# Nanobody edits against SecB

The target is the preprotein translocase subunit SecB from Bacillota.

Target sequence: MKEAKVTIGATNIKTFKYENSFAAKQGDPLKMAVKTQMAVRLNPEAPTTAMVLVKFETSDEEKKIMAMELETVTPVSVSTFVDNLDDVIKKKYFPQIMMAVNEKIRIASTVVGLNIQTPPVTFMYTEDAE

Starting nanobody, numbered sequentially rather than by an antibody scheme: QVQLQESGGGLVQAGGSLRLSCTYSGQTSDIYAMGWFRQAPGKERETVATIELYDGSTQYADAVKGRFTISRDNAKDTVYLEMNSLKPEDTAVYYCASSSSSRSGRRYDNWGQGTQVTVSS

Structure prediction before any mutation:
């Protein structure tokens, strides 16, 4: 069994954008669209490190009234080289990272006066880490 | 699972243009990259262009650089291949594919059924 110690660093906001025209009609609730995208960036010059990027976007469906975008960065390091580190992070550590990301989303939403319900954290079935 | 649907293929004269579309649905949070691939009869399938969904980074085969553009509409969950200055050697079945891997040399694990592009001289 190979043993690599994985360290998940602090999640920080990289980008926060918010625009609101306040043009929504009184009594007509906005229908909101939500998108989340993620990436794991490996560094060939530092192969024991990675950055997990998560971009959260929400807006009215036509993007005419309100939009918010939040991008976070979470550094990850490992004690020794791990083949396919991006897949290991995705399969085993992404739920932990998303808990921190969802906290940032909730805080940002409160600042701008939005009540965004984040999705529940889903734990993936894990395989042994390499 | 991810479902992919291509459209926009057809017959075009050399020097002409086509735009292919690929709409993706299902478990789209698992998609890290999309790509267009092509296969002429009796040839191996080859990469045409790829795009990372997070930041829009693109890669192109040398044979299509400067003529083809891959792009994405995030709101519509659609990836496009704009093909300009088409040549008869571009004739092939074009496939859209998605990848759940974030690494270079990534495996593409979901595929559309393909759309025929024919470039006449």
């Amino acid at each position: 069994m190979k043993e690599a110690k994985v360290t998940i660093g602090a999640t920080n906001i990289k980008t926060f954008k918010y625009e609101n025209s306040f043009a929504a009609k009184q009594g007509d609730p906005l229908k909101m669209a939500v998108k989340t995208q993620m990436a794991v960036r490996l560094n060939p010059e530092a192969p024991t490190t990675a950055m997990v990027l998560v971009k959260f976007e929400t807006s009215d469906e036509e993007k005419k009234i309100m939009a918010m975008e939040l991008e976070t960065v979470t550094p990850v390091s490992v004690s020794t080289f791990v083949d396919n580190l991006d897949d290991v992070i995705k399969k085993k550590y992404f739920p932990q990272i998303m808990m921190a990301v969802n906290e940032k989303i909730r805080i940002a939403s409160t600042v701008v006066g939005l009540n965004i319900q984040t999705p529940p954290v889903t734990f993936m079935y894990t395989e042994d880490a390499e | 699972q991810v479902q992919l649907q291509e459209s926009g293929g057809g017959l075009v004269q050399a020097g002409g243009s086509l735009r292919l579309s690929c709409t993706y649905s299902g478990q789209t949070s698992d998609i890290y990259a999309m790509g267009w691939f092509r296969q002429a009869p009796g040839k191996e399938r080859e990469t045409v262009a790829t795009i990372e969904l997070y930041d829009g980074s693109t890669q192109y085969a040398d044979a299509v650089k400067g003529r083809f553009t891959i792009s994405r509409d995030n709101a519509k969950d659609t990836v496009y291949l704009e093909m300009n200055s088409l040549k008869p050697e571009d004739t092939a079945v074009y496939y859209c594919a998605s990848s759940s891997s974030s690494r270079s040399g990534r495996r593409y694990d979901n595929w559309g059924q393909g759309t025929q592009v024919t470039v006449s001289s």

All structures and outcomes here are predicted, not measured.

## Tyr54 to Ile, Ser101 to Asn

The starting nanobody is the first template, the design on which edits are made. It has no reliable pose, so its Tyr54 (CDR2) and Ser101 (CDR3) have no assignable contacts. With Ile and Asn in their place, the candidate scores below the template. It also lacks a pose, so contacts cannot explain why.

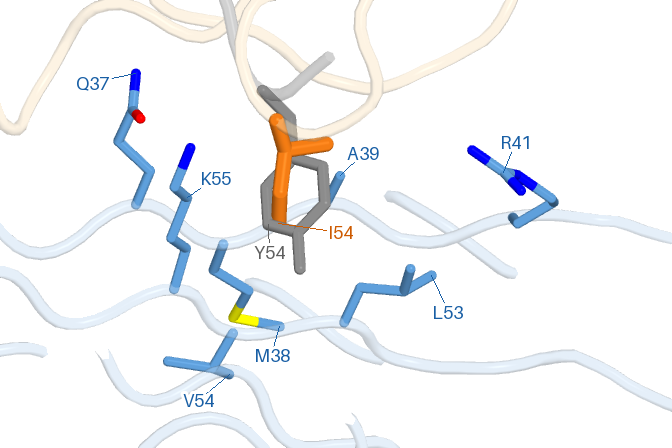
Tyr54 to Ile, with the old side chain gray, the new one orange and target residues, including Ala39, Leu53 and Lys55, blue. Dashes in these pictures mark polar contacts in a single prediction; the description keeps to bonds found in a majority of the models.

## Tyr32 to Leu, Ser102 to Asp

Leu replaces a CDR1 ring, and Asp adds negative charge to CDR3. The pair underperforms in silico, and the binder's placement stays uncertain.

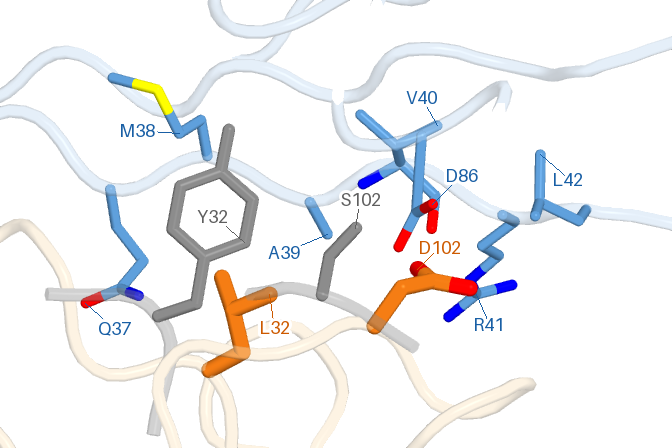
Tyr32 to Leu and Ser102 to Asp, with target Gln37 through Leu42 and Asp86.

## Tyr54 to Arg, Ser100 to Gly

This candidate puts a positive charge in CDR2 and a flexible residue in CDR3. It is predicted to weaken binding, with no dependable pose to suggest a cause.

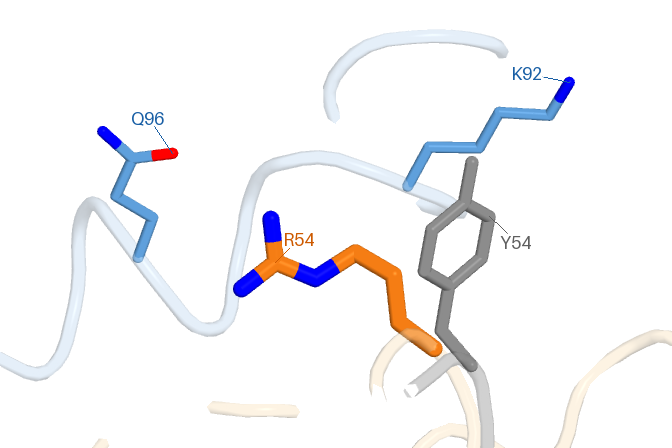
Tyr54 to Arg, superimposed, with target Lys92 and Gln96.

## Glu52 to Asp, Ser102 to Tyr

An acidic CDR2 side chain shortens while CDR3 gains a ring. The result scores below the template, again without a defined interface.

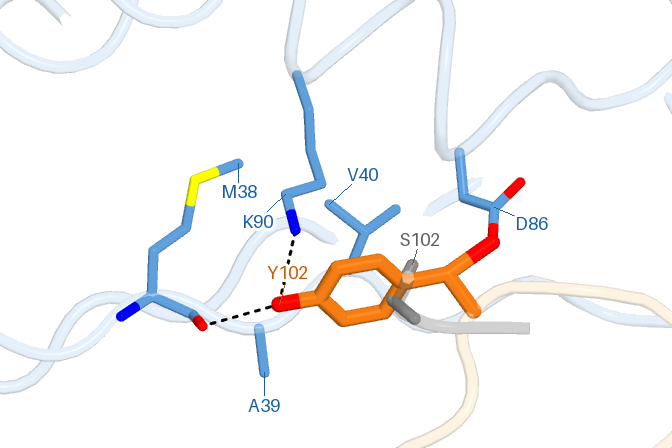
Ser102 to Tyr, with target Met38, Val40, Asp86 and Lys90.

## Tyr54 to His, Ser101 to Asn

Asn101 returns, now with a smaller, more polar ring at binder position 54. This combination underperforms in silico and yields no trustworthy contacts.

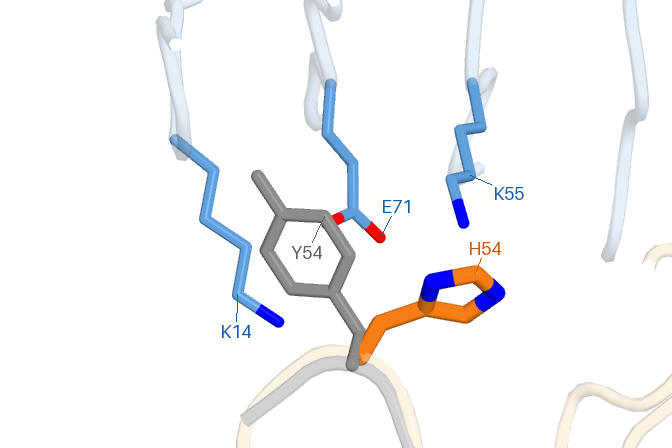
Tyr54 to His, superimposed, with target Lys14, Lys55 and Glu71.

## Tyr54 to Phe, Ser100 to Asp, Arg103 to Thr

CDR2 loses a hydroxyl and CDR3 becomes more negative. The candidate scores about level with the template, still has no settled pose, and is not carried forward.

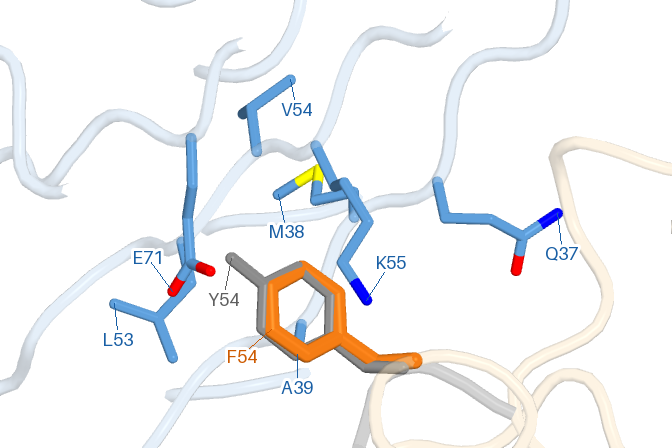
Tyr54 to Phe, with target Ala39, Leu53, Lys55 and Glu71.

## Tyr32 to Asn, Arg103 to Trp

CDR1 trades a ring for a small amide, and CDR3 trades a charge for an indole. Binding is predicted to weaken, though the structure is too uncertain to interpret.

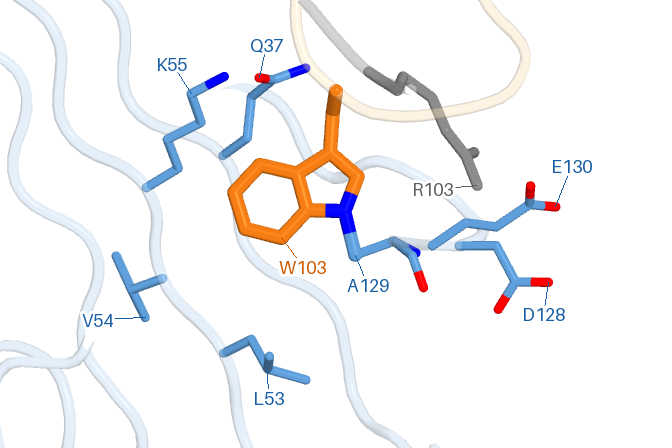
Arg103 to Trp, superimposed, with target Gln37, Lys55 and Asp128.

## Ser29 to Trp, Leu53 to His, Ser102 to Trp

Large rings enter CDR1 and CDR3, and CDR2 becomes more polar. The candidate scores below the template, which is still the starting nanobody, and finds no convincing placement.

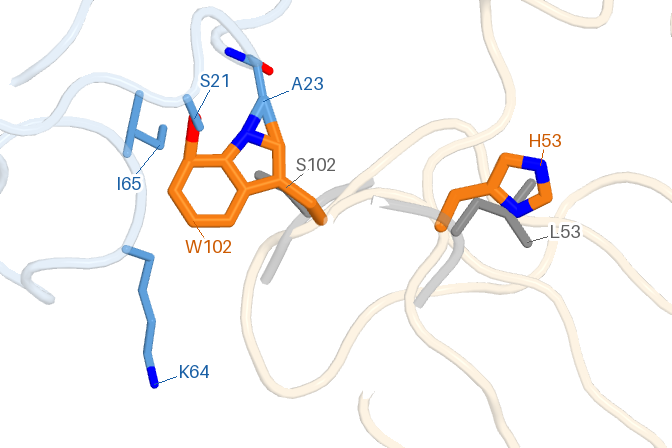
Binder Leu53 to His and Ser102 to Trp, superimposed, with target Ser21, Ala23, Lys64 and Ile65.

## Ser29 to Ile, Tyr54 to Ile, Asp109 to Lys

Branched hydrophobic residues enter CDR1 and CDR2, and a CDR3 charge reverses. None of the old residues has known partners. This candidate outperforms the template in silico and replaces it.

A defined pose now emerges. Binder Ile29 rests against target Thr36 and Gln37, and Ile54 against target Ala39, Leu53 and Lys55. Binder Lys109 contacts target Thr126 and hydrogen-bonds to the backbone of Glu127. Nonpolar packing on the strands and a positive charge near the target's acidic tail plausibly both help. No edit can be credited alone, and Ile54 has already appeared in a candidate that scores poorly.

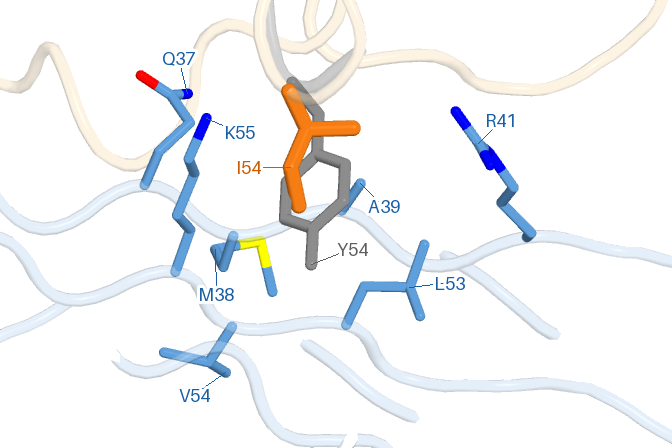
Tyr54 to Ile, with target Ala39, Arg41, Leu53 and Lys55.

## Tyr32 to Trp, Gly105 to Asn

In the template, Tyr32 (CDR1) lies against target Ala39, while Gly105 (CDR3) has no consistent partner. Changing them to Trp and Asn is predicted to stabilize the complex, and both edits are kept.

Trp32 spans target Met38, Ala39 and Val40 on a strand and Lys90 and Phe94 on a helix. Asn105 only grazes target Asp87 and Glu127. The broader indole probably fills the space between strand and helix better, although its effect is not isolated.

The pose also shifts. Binder Ile54 reaches target Gln37, Ser102 meets target Asp86, and framework Asn74 gains a backbone hydrogen bond to target Lys35. Binder Ile29 leaves target Gln37, while Ser102 and Arg103 lose hydrogen bonds to the target's Val40 backbone and Asn84, respectively.

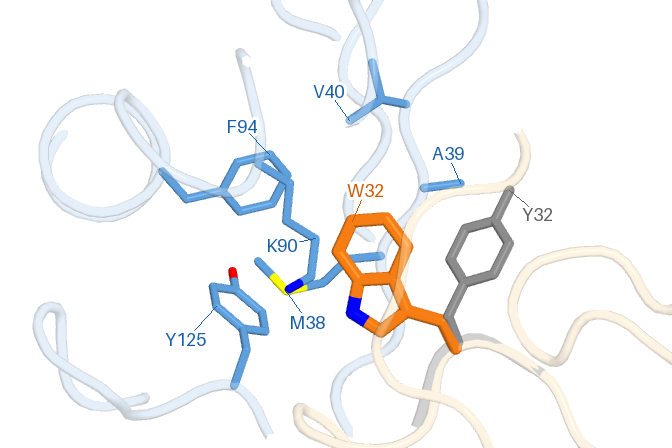
Tyr32 to Trp, superimposed, with target Met38, Ala39, Val40, Lys90 and Phe94.

## Ser57 to Lys, Arg107 to Ser

Binder Ser57 (CDR2) brushes target Arg41, and Arg107 (CDR3) lies against target Glu127. With Lys and Ser there, the candidate scores far below the template and loses its defined pose. Electrostatics may explain this, since one edit brings positive charge toward an arginine and the other removes it from beside a glutamate.

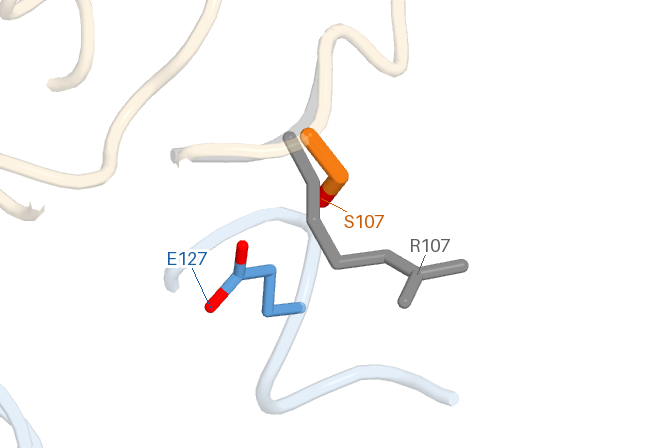
Arg107 to Ser, superimposed, with target Glu127.

## Ile29 to Phe, Ser102 to Tyr

Binder Ile29 touches target Thr36 and Met38, with a backbone-to-backbone hydrogen bond to Thr36. Ser102 sits against target Asp86 and Asp87, hydrogen-bonding to the latter. Making both aromatic is predicted to weaken binding sharply. No reliable pose remains, perhaps because the rings are too bulky for these sites.

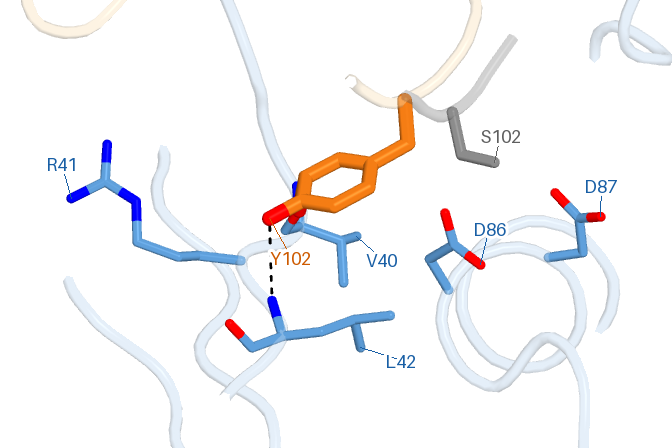
Ser102 to Tyr, with target Val40, Arg41, Asp86 and Asp87.

## Trp32 to Met, Glu52 to Tyr, Ile54 to Ser

The template's Trp32 bridges strand and helix, its Glu52 forms a salt bridge with target Arg41, and its Ile54 covers target Gln37 through Ala39 and Leu53 through Lys55. Replacing all three underperforms by a wide margin in silico, and the binder can no longer be placed. Lost nonpolar surface and the missing charge pair are likely causes, in unknown proportions.

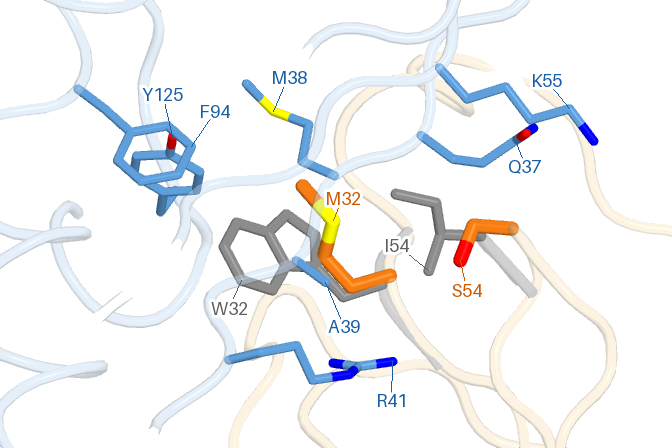
Trp32 to Met and Ile54 to Ser, superimposed, with target Met38, Ala39, Lys55 and Phe94.

## Leu53 to Ile, Ser102 to Tyr

Binder Leu53, in light contact with target Gln37, becomes its isomer, while Ser102, beside target Asp86 and Asp87, becomes Tyr. The edits are predicted to destabilize the complex greatly, and the pose turns uncertain. Tyr102 is suspect because every candidate carrying it scores poorly, but it is not tested alone.

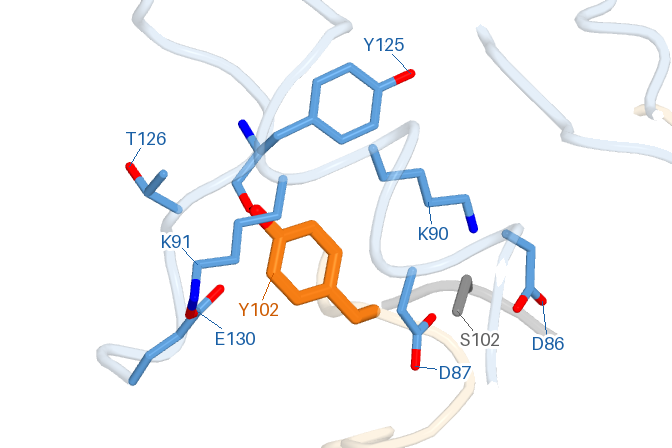
Ser102 to Tyr, with target Asp86, Asp87, Lys90 and Tyr125.

## Asp30 to Lys, Ser102 to Ala

Binder Asp30 (CDR1), which just reaches target Met124, reverses charge, and Ser102 loses its hydroxyl beside target Asp87. The candidate scores far below the template, with no clear placement. Bulk at position 102 cannot be the cause here. The lost hydrogen bond may matter, as may the new positive charge.

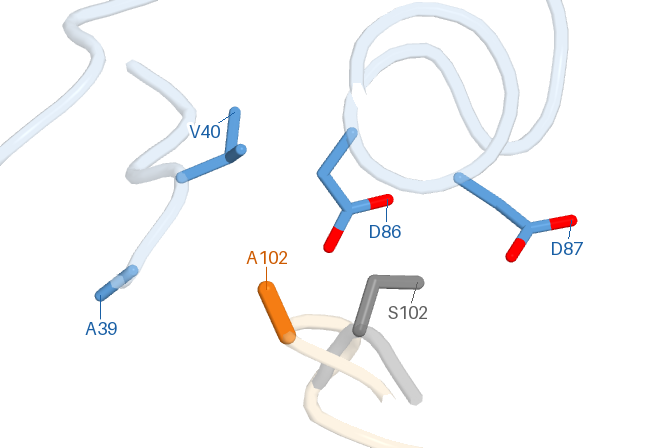
Ser102 to Ala, superimposed, with target Ala39, Val40, Asp86 and Asp87.

## Ser100 to Thr, Arg103 to Val

In CDR3, Ser100 makes a backbone hydrogen bond to target Lys90, and Arg103 lies against the like-charged target Arg41. Thr and Val here are predicted to weaken binding severely. The pose is lost despite removal of a possible repulsion, perhaps because β-branched residues distort the loop.

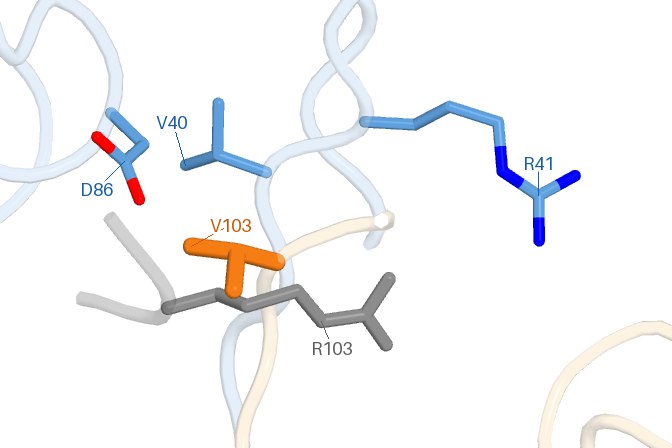
Arg103 to Val, with target Val40, Arg41 and Asp86.

## Ile54 to Phe, Ser104 to Thr

Binder Ile54 covers the target strands around Ala39 and Leu53, while Ser104 (CDR3) touches target Asn84 and hydrogen-bonds to Asp86. With Phe and Thr, the candidate scores far above the template and takes its place.

Phe54 keeps the strand contacts, extends to target Glu71 and adds a backbone hydrogen bond to target Lys55. Thr104 has no lasting contact. As the pose shifts, binder Ile31 gains a backbone hydrogen bond to target Gln37, and Ser102 moves from target Asp86 to Ala39 and the Val40 backbone. Framework Arg72 moves away from the like-charged target Lys55, and framework Asn74 loses a hydrogen bond to target Glu57.

A flat, nonpolar ring plausibly covers these strands better. The benefit may depend on context or on Thr104, since the earlier candidate containing Phe54 shows no gain.

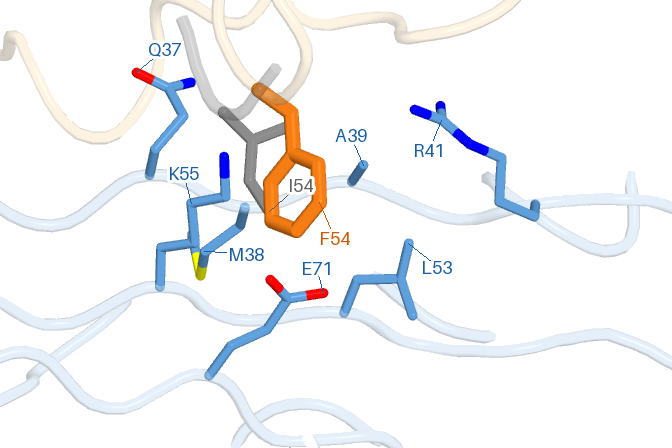
Ile54 to Phe, with target Gln37, Ala39, Leu53, Lys55 and Glu71.

## Ile29 to His, Leu53 to Glu, Asp55 to Leu

Binder Ile29 rests on target Thr36 and Met38. In CDR2, Leu53 touches target Gln37 and Asp55 forms a salt bridge with target Arg41. Together, the edits are predicted to destabilize the complex heavily, leaving no credible pose. They probably mismatch the surface, putting polar groups at packing sites and a hydrocarbon beside a charge.

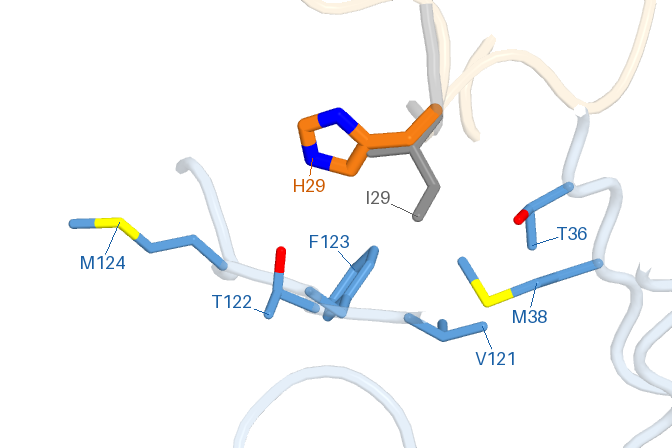
Ile29 to His, superimposed, with target Thr36, Met38 and Phe123.

## The resulting design

The best design is the candidate with Ile54 to Phe and Ser104 to Thr, which also retains Ile29, Trp32, Asn105 and Lys109 from earlier edits. It scores far above the start and has a confidently predicted interface.

Final sequence: QVQLQESGGGLVQAGGSLRLSCTYSGQTIDIWAMGWFRQAPGKERETVATIELFDGSTQYADAVKGRFTISRDNAKDTVYLEMNSLKPEDTAVYYCASSSSSRTNRRYKNWGQGTQVTVSS

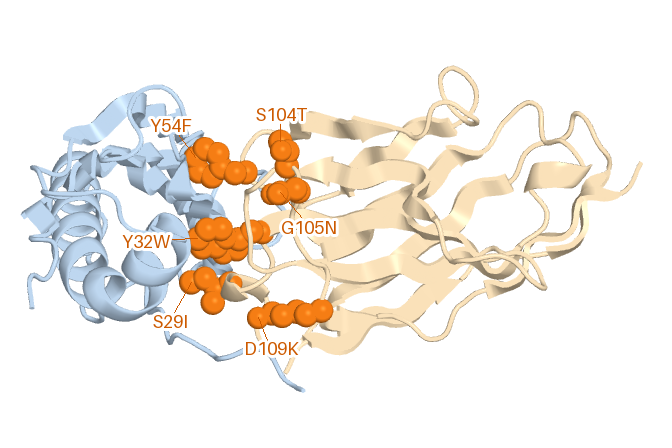
The whole final complex, with the target pale blue, the binder pale orange and side chains that differ from the start as orange spheres.

## What this target wants from a binder

The predictions favor hydrophobic coverage of the target's strands: a branched aliphatic residue at binder position 29 against target Thr36 and Met38, Trp at 32 reaching to target Lys90 and Phe94, and Phe at 54 across target Ala39, Leu53 and Lys55.

Around this core, they favor complementary charges. In the final model, binder Glu52 and Asp55 pair with target Arg41, Asp30 with target Lys90, framework Asp77 with target Lys35, Arg103 with target Asp86, and Lys109 with target Asp128. Small serines at binder positions 100 and 102 appear to suit the close approach of CDR3, where Ser102 hydrogen-bonds to the target's Val40 backbone.

The predictions disfavor shrinking the core side chains or making them polar, removing the acids facing target Arg41, adding Lys at binder position 30 or 57, and placing large rings at 102. Because every candidate combines edits, each of these single-position preferences remains an inference.